Student: The target is a CENP-V/GFA domain-containing protein from Alphaproteobacteria: MHIDGACQCGKITYDAEVDPQDVAICHCTDCQRLTGTAYRVTVSAQRSRFHITSGEPKLYVKTADNGRRRLQFFCSDCGSPIYTTGEDEDAEQVGIRLGTVNQRQEL

The starting antibody Fv, numbered sequentially along each chain, is: VH: EVQLVQSGGDLVQPGGSLRLSCAVSGFSFSDHFMTWVRQAPGRGLEWVSLITLVGKLYYADSVKGRFTISRDNSKNTLYLQMNSLRVEDTAVYYCARMGLPRVPVGQIDYWGQGTLVTVSS VL: DIQMTQSPSALSASVGDRVTITCQASQDIKNYLNWYQQKPGKAPKLLIYDASRLQTGVPSRFSGGGSGTDFTFTISSLQPEDIATYYCHQTKSYRTTFGQGTKVELK

Computed backbone of the complex, before any changes:
Amino acid sequence: MHIDGACQCGKITYDAEVDPQDVAICHCTDCQRLTGTAYRVTVSAQRSRFHITSGEPKLYVKTADNGRRRLQFFCSDCGSPIYTTGEDEDAEQVGIRLGTVNQRQEL
Amino acid sequence: EVQLVQSGGDLVQPGGSLRLSCAVSGFSFSDHFMTWVRQAPGRGLEWVSLITLVGKLYYADSVKGRFTISRDNSKNTLYLQMNSLRVEDTAVYYCARMGLPRVPVGQIDYWGQGTLVTVSS
Amino acid sequence: DIQMTQSPSALSASVGDRVTITCQASQDIKNYLNWYQQKPGKAPKLLIYDASRLQTGVPSRFSGGGSGTDFTFTISSLQPEDIATYYCHQTKSYRTTFGQGTKVELK
């Protein structure tokens, strides 16, 4: 399924190919803090199928309790979270924040 | 405007040392992987070294143990410390920005102007 | 490390000709393949990234294709300003590697 998305201010845009059945919800306390809500909703894309088309997201590096690092990308102008991914070269997926997806009603 | 301005190229003798600098502007330096690529006279491009967003370091086997990549985010400057130089290290050295935001590494979207390092006796 | 083999190492063509360069990876690199143009005395310039995506400002006569291990780069109608050396570049690994280059000359 082809999607596109943007942050609230429109500075950052992207496109991706996603599986509509691959939507995840996380209730952990780190996700609550990062999103400012009771849970985080993401749709997954392969890294090879995710492309920023405009703007440059700002990076926040999160170290999980197991020592793994997650790269959290957000808009520095409006604060919208955009996507997350792993630091390692074998990390194959990008977690796209559902609220920025223009096709979110189809997911 | 993205700019990568290189300095530090010189003529040195085998066994010598040299430090290359790459001052950057026009982008958020700390958010990009950075790399060094070299080109010997009349030869193709050879990847030399890469530094990640969080400072993890990678080196080509031909330079490992002799070269050290580093970055100073407060000065927006990338460095390559080259020790125990050999004649085969003679090349134009390019600093380069890896494209945001793809991880593990993106394409190289901006290159410095290149600086010549000549190693001869 | 992942080895990249370009073919041919050199070619001559006339203005208006279709030019095709191939690049073969020693292992599956998905679409993590880029193409650069380099003119004598100049830094390389990115043309194609992710195997087939055209960099902003690059003329549409340039194109790329393939995935996995076999990739192609095409100039649909060679122009005099396209005389250069072309390199493929894999970024599947943090230890990235280049093909040996293809020198394109005017016949």

All structures and binding effects discussed here are computed predictions, not measurements.

What does light-chain Y32D+R53K do? Y32 rests on target S48 and hydrogen-bonds to its backbone, while R53 forms a salt bridge with target D15 and a hydrogen bond with target H51.

Tutor: Predicted binding is much weaker, so the starting design remains the parent. No reliable pose emerges. Aspartate lacks the ring that covers S48, and lysine offers fewer hydrogen-bonding options than arginine, so either edit could be responsible.

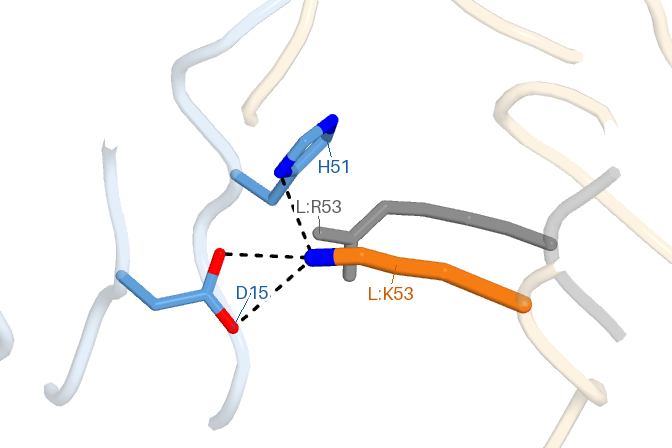
Light-chain R53K beside target D15 and H51, with the old side chain gray, the new one orange and target residues blue. These views use one predicted model apiece and draw its polar contacts as dashes; the text counts only contacts that most of the models share.

Student: What about light-chain N31S+Y94K? N31 hydrogen-bonds to the backbone of target S48. Y94 hydrogen-bonds to target E87 and E89 and lies against the latter.

Tutor: This pair is expected to reduce affinity sharply and is dropped. The complex is too uncertain to assign new contacts. Lysine might seem suited to that acidic target loop, but its charge may not make up for the lost ring. The shorter serine could also contribute.

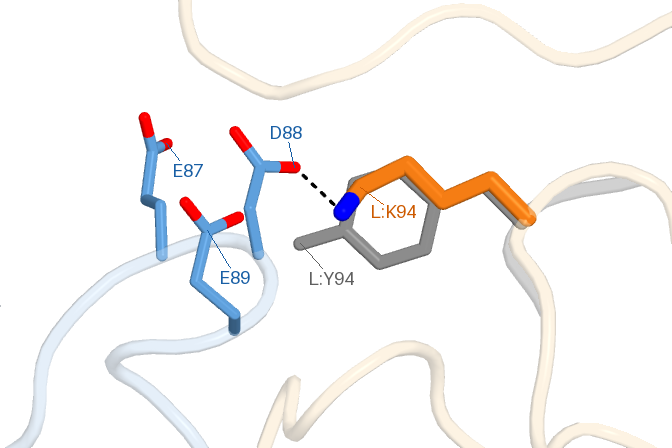
Light-chain Y94K with target E87, D88 and E89.

Student: How does heavy-chain H32R+P101N fare? H32 in CDR-H1 only grazes target E56, and P101 in CDR-H3 sits against target I52, F73 and Y83.

Tutor: Predicted binding is stronger, and this variant becomes the parent. R32 forms a salt bridge with E56, while N101 stays against I52 and makes a backbone-to-backbone hydrogen bond with it. Both plausibly help: arginine brings reach and a dependable positive charge, and asparagine has the backbone NH that proline lacks for pairing with a target strand.

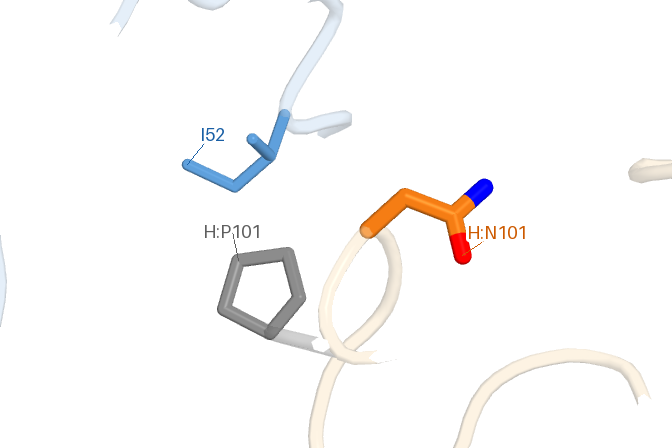
Heavy-chain P101N beside target I52, with the old binder laid onto the new pose.

Student: And heavy-chain R97N + light-chain D50L? R97 pairs with target E56, and D50 touches and hydrogen-bonds to target H51.

Tutor: Together they are predicted to be very harmful, and the parent stays. There is no trustworthy pose to inspect, but removing a charged partner from both E56 and H51 is a likely cause.

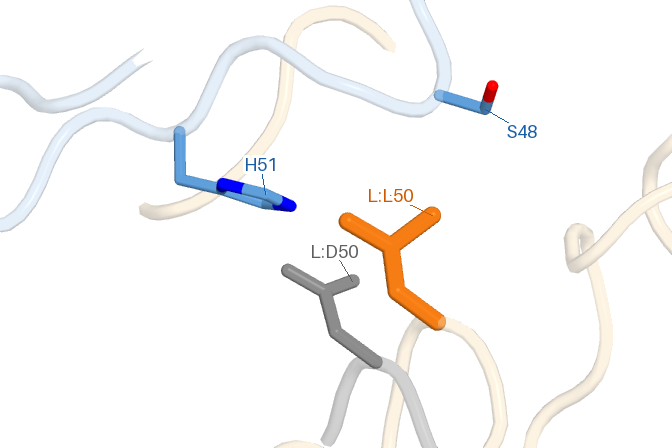
Light-chain D50L near target S48 and H51.

Student: What happens with heavy-chain D31N+N101P? D31 leans on target L59, and N101 has that backbone bond to target I52.

Tutor: Predicted binding is weaker, so neither edit is kept. N31 adds a hydrogen bond to the L59 backbone, but the restored proline loses the I52 bond and only brushes target F73 and Y83. Heavy-chain V103 also comes away from target Y83 and T85. Proline's missing NH is the likelier culprit, though this pair doesn't isolate it.

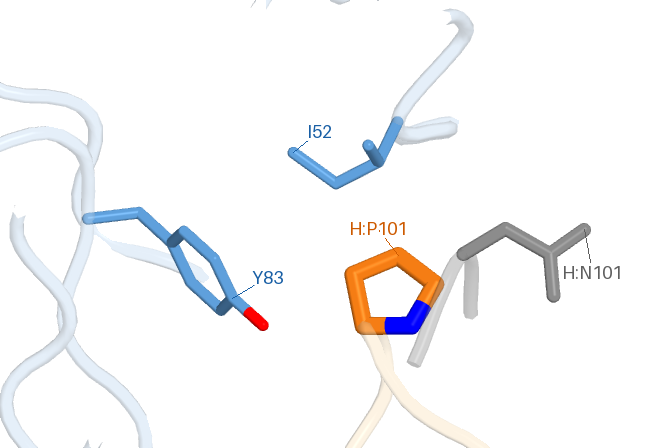
Heavy-chain N101P with target I52 and Y83.

Student: What about light-chain N31D+T96V? N31 in CDR-L1 still bonds to the backbone of target S48, and T96 in CDR-L3 has no lasting target contact.

Tutor: The pair is expected to enhance affinity, and both edits enter the parent. D31 now touches and hydrogen-bonds to target H51, while V96 makes no steady contact. Heavy-chain L100 and R102 gain hydrogen bonds to target E56 and S48, respectively. A carboxylate is a good partner for histidine, which may explain the gain, although valine could act indirectly.

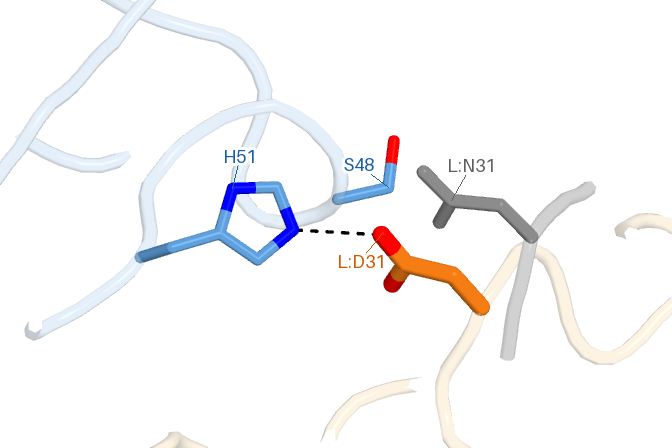
Light-chain N31D beside target S48 and H51.

Student: How about heavy-chain R97H + light-chain D31H? R97 now hardly reaches target E56, and D31 has its new bond to target H51.

Tutor: Predicted binding is far weaker, and the variant is set aside with no dependable pose. Histidine may be a poor substitute for the carboxylate facing H51, or R97 may support CDR-H3 in a way its contacts don't reveal.

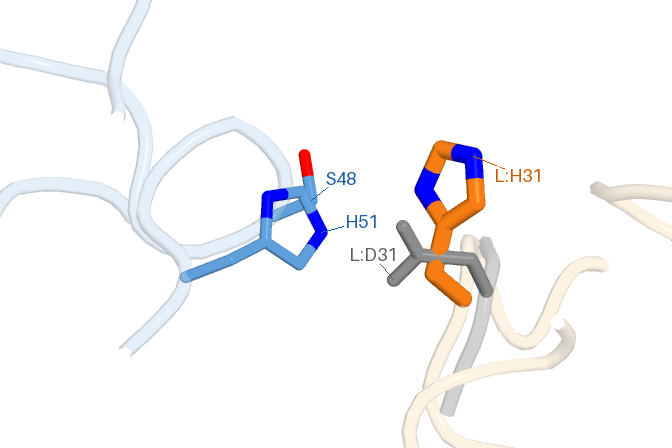
Light-chain D31H near target S48 and H51, with the variant laid onto the parent's pose.

Student: What does heavy-chain R102P + light-chain Y94F do? R102 hydrogen-bonds to the target backbone at S48 and F50, and Y94 does so at E87.

Tutor: It is predicted to be harmful, so the parent stands. The pose shifts, and P102 only skims target R47, S48 and F50. F94 lies against target D88 and E89 and keeps its backbone bond to E89, but loses the E87 bond. Both edits remove side-chain donors, which probably loosens the hold on the target's backbone.

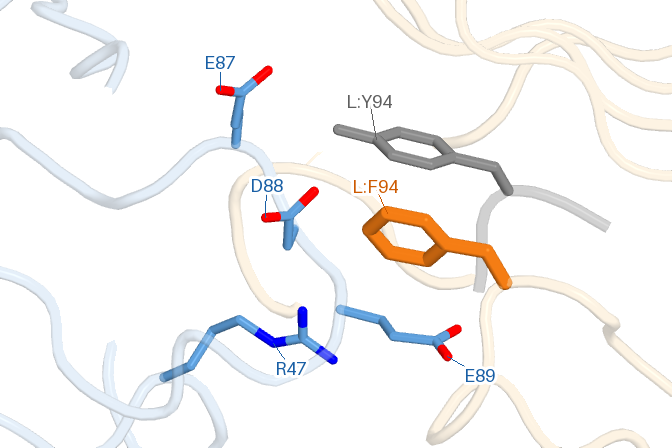
Light-chain Y94F among target R47, E87, D88 and E89.

Student: And heavy-chain F33S+G99E? F33 has only glancing contact with target L59, as does G99 with target E56.

Tutor: These edits are expected to reduce affinity greatly and are discarded. No clear pose results, and such faint contacts don't explain the loss. Glutamate might repel E56 or strain a loop that needs glycine, while serine might leave a cavity.

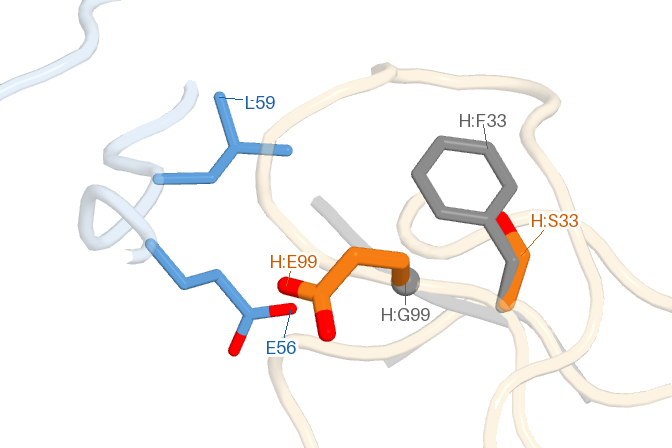
Heavy-chain F33S+G99E near target E56 and L59, with the variant laid onto the parent's pose.

Student: What about heavy-chain L53F + light-chain D50Q? L53 in CDR-H2 nestles against target L59 and V61, and D50 against target H51.

Tutor: Predicted binding is much weaker, leaving the parent unchanged. The binder can't be placed with confidence. Phenylalanine may be too bulky for that spot, and glutamine removes a negative charge beside H51. Both variants that replace D50 fare badly, but each carries another edit.

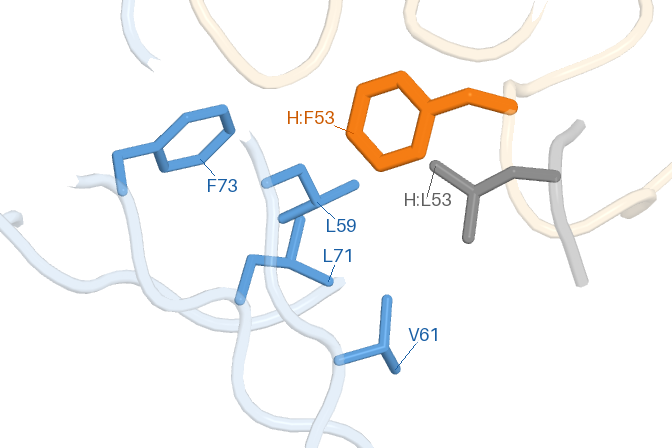
Heavy-chain L53F with target L59, V61, L71 and F73.

Student: How does heavy-chain R102S + light-chain Y94R fare? R102 holds the target backbone at S48 and F50, while Y94 bonds to target E87 and E89 and covers the latter.

Tutor: The combination is predicted to be very harmful and isn't kept. S102 has no stable target contact. R94 retains the E87 bond and gains a salt bridge with target D88, but loses its contacts with E89, as does heavy-chain P104. The new charge pair apparently can't offset the losses at the two sites.

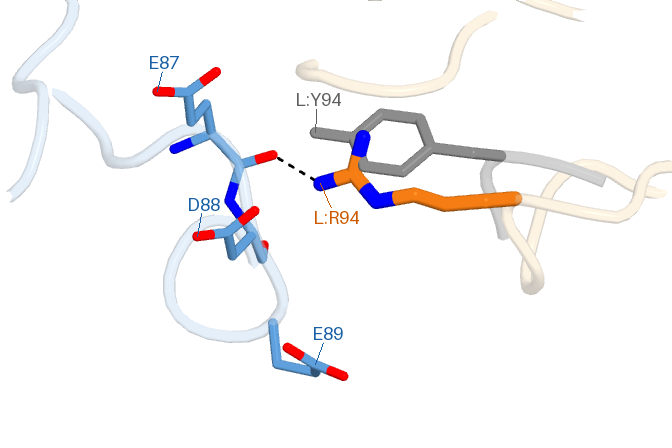
Light-chain Y94R beside target E87, D88 and E89, with the old binder laid onto the new pose.

Student: What happens with heavy-chain L53P + light-chain Y32W? L53 contacts target L59 and V61, and Y32 rests on target S48.

Tutor: Predicted binding is stronger, making this the new parent. W32 spreads across target R47 as well as S48, while P53 keeps only the L59 contact. Heavy-chain S28 gains a hydrogen bond to target K58, and heavy-chain L100 reaches target F73. The larger ring probably covers the target loop better, and proline may stiffen CDR-H2, but their shares can't be separated.

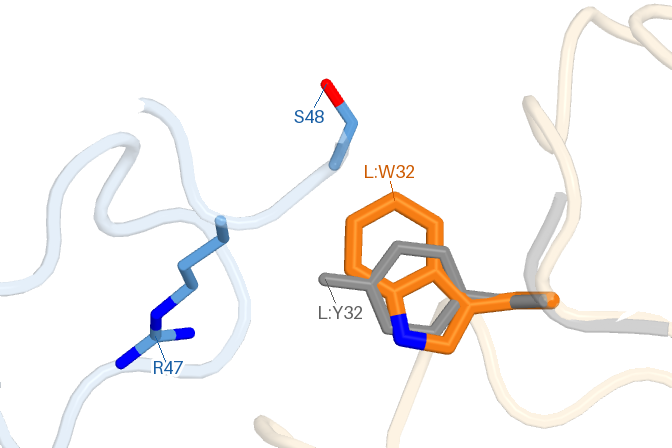
Light-chain Y32W with target R47 and S48.

Student: And heavy-chain R32D + light-chain R53Y? R32 forms the salt bridge with target E56, while R53 by now just grazes target T53.

Tutor: This variant is expected to reduce affinity and is dropped. Y53 hydrogen-bonds to target D15 and H51 and lies against H51 and T53. However, D32 loses hold of the target, and heavy-chain S28 and D31 let go of target K58. Putting an acid near E56 likely costs more than the tyrosine adds.

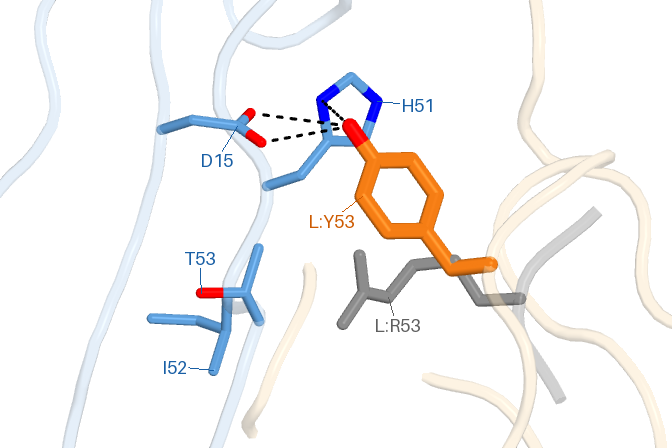
Light-chain R53Y among target D15, H51, I52 and T53.

Student: What about heavy-chain F27S+D31N? F27 has no persistent target contact, and D31 forms a salt bridge with target K58.

Tutor: The pair is predicted to be harmless but brings no gain, so the parent stays. S27 remains off the target. N31 trades the salt bridge for contact with target L59 and a hydrogen bond to its backbone, and heavy-chain S28 loses its K58 bond. The exchange seems roughly even.

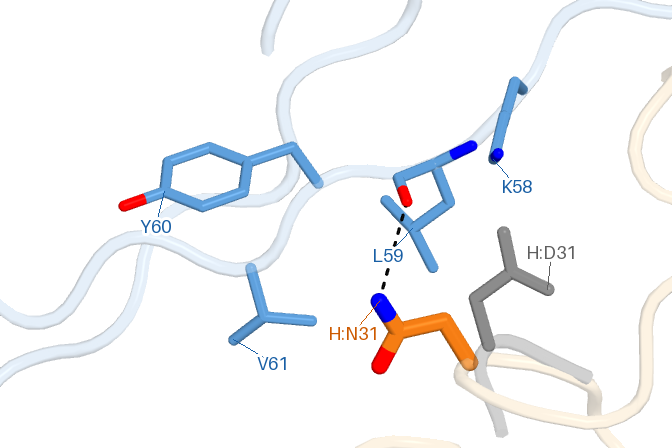
Heavy-chain D31N beside target K58, L59, Y60 and V61.

Student: How does heavy-chain D31N+F33Y compare with the parent? D31 pairs with target K58, and F33 brushes target L59.

Tutor: Predicted binding is about the same, and the parent is retained. N31 again swaps K58 for the L59 backbone, while Y33 only skims target L59 and L71. D31N thus looks tolerated, which strengthens the suspicion that proline causes the loss in heavy-chain D31N+N101P.

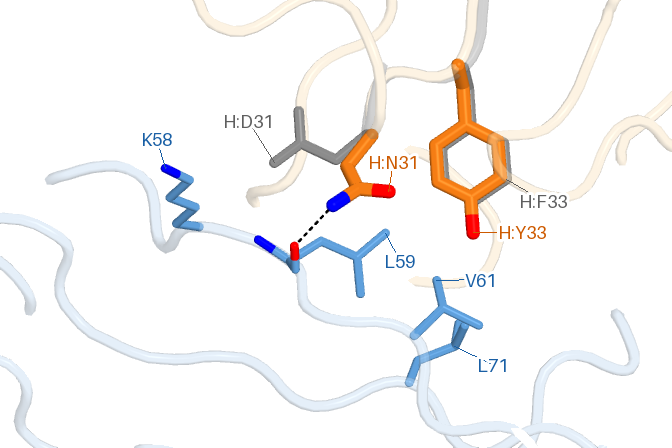
Heavy-chain D31N+F33Y with target K58, L59, V61 and L71.

Student: What does heavy-chain L100K + light-chain Y94K do? L100 lies against target E56, L59 and F73, with its backbone bonded to E56. Y94 still bonds to target E87 and E89 and rests on E89.

Tutor: It is expected to reduce affinity severely and is rejected. K100 exchanges those contacts for a hydrogen bond to the backbone of target P57. K94 still bonds to E87 and E89 but no longer rests on E89. Both sites appear to need a snug surface that a flexible, charged lysine doesn't supply.

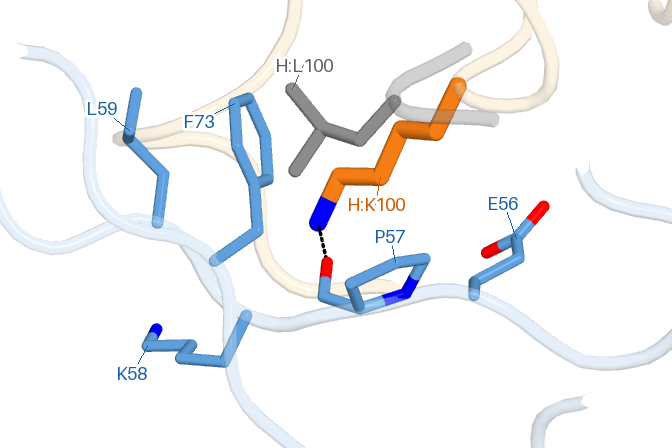
Heavy-chain L100K among target E56, P57, K58, L59 and F73.

Student: Which design comes out best overall?

Tutor: The one carrying heavy-chain H32R+L53P+P101N and light-chain N31D+Y32W+T96V, whose predicted binding is far stronger than the starting design's. Its sequence is: VH: EVQLVQSGGDLVQPGGSLRLSCAVSGFSFSDRFMTWVRQAPGRGLEWVSLITPVGKLYYADSVKGRFTISRDNSKNTLYLQMNSLRVEDTAVYYCARMGLNRVPVGQIDYWGQGTLVTVSS VL: DIQMTQSPSALSASVGDRVTITCQASQDIKDWLNWYQQKPGKAPKLLIYDASRLQTGVPSRFSGGGSGTDFTFTISSLQPEDIATYYCHQTKSYRVTFGQGTKVELK

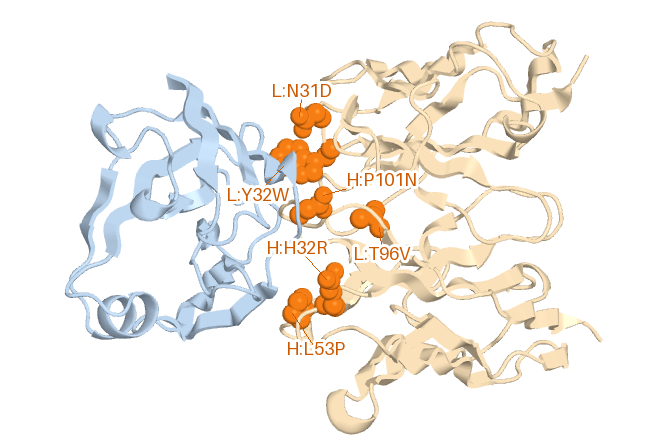
The whole final complex, with the target pale blue, the binder pale orange and side chains that differ from the start as orange spheres.

Student: So what does this target want from a binder?

Tutor: Since the edits come in pairs, preferences at single positions are inferences. On the heavy chain, the predictions favor arginine at 32 facing target E56, and a residue with a free backbone NH at 101 beside target I52. They retain hydrophobic heavy-chain L100 and V103 over the patch formed by target L59, F73 and Y83, along with a hydrogen-bond donor at heavy-chain 102. Heavy-chain 53 accommodates proline, and 31 accepts aspartate or asparagine.

On the light chain, they favor aspartates at 31 and 50 around target H51, a large aromatic at 32 over target R47 and S48, and tyrosine at 94, offering both ring and hydroxyl to the target's E87–E89 loop.

They disfavor proline at heavy-chain 101 or 102, acids near target E56, and replacing heavy-chain R97. They also argue against trading a well-fitted ring or leucine for a charged side chain, even where an opposite charge lies nearby.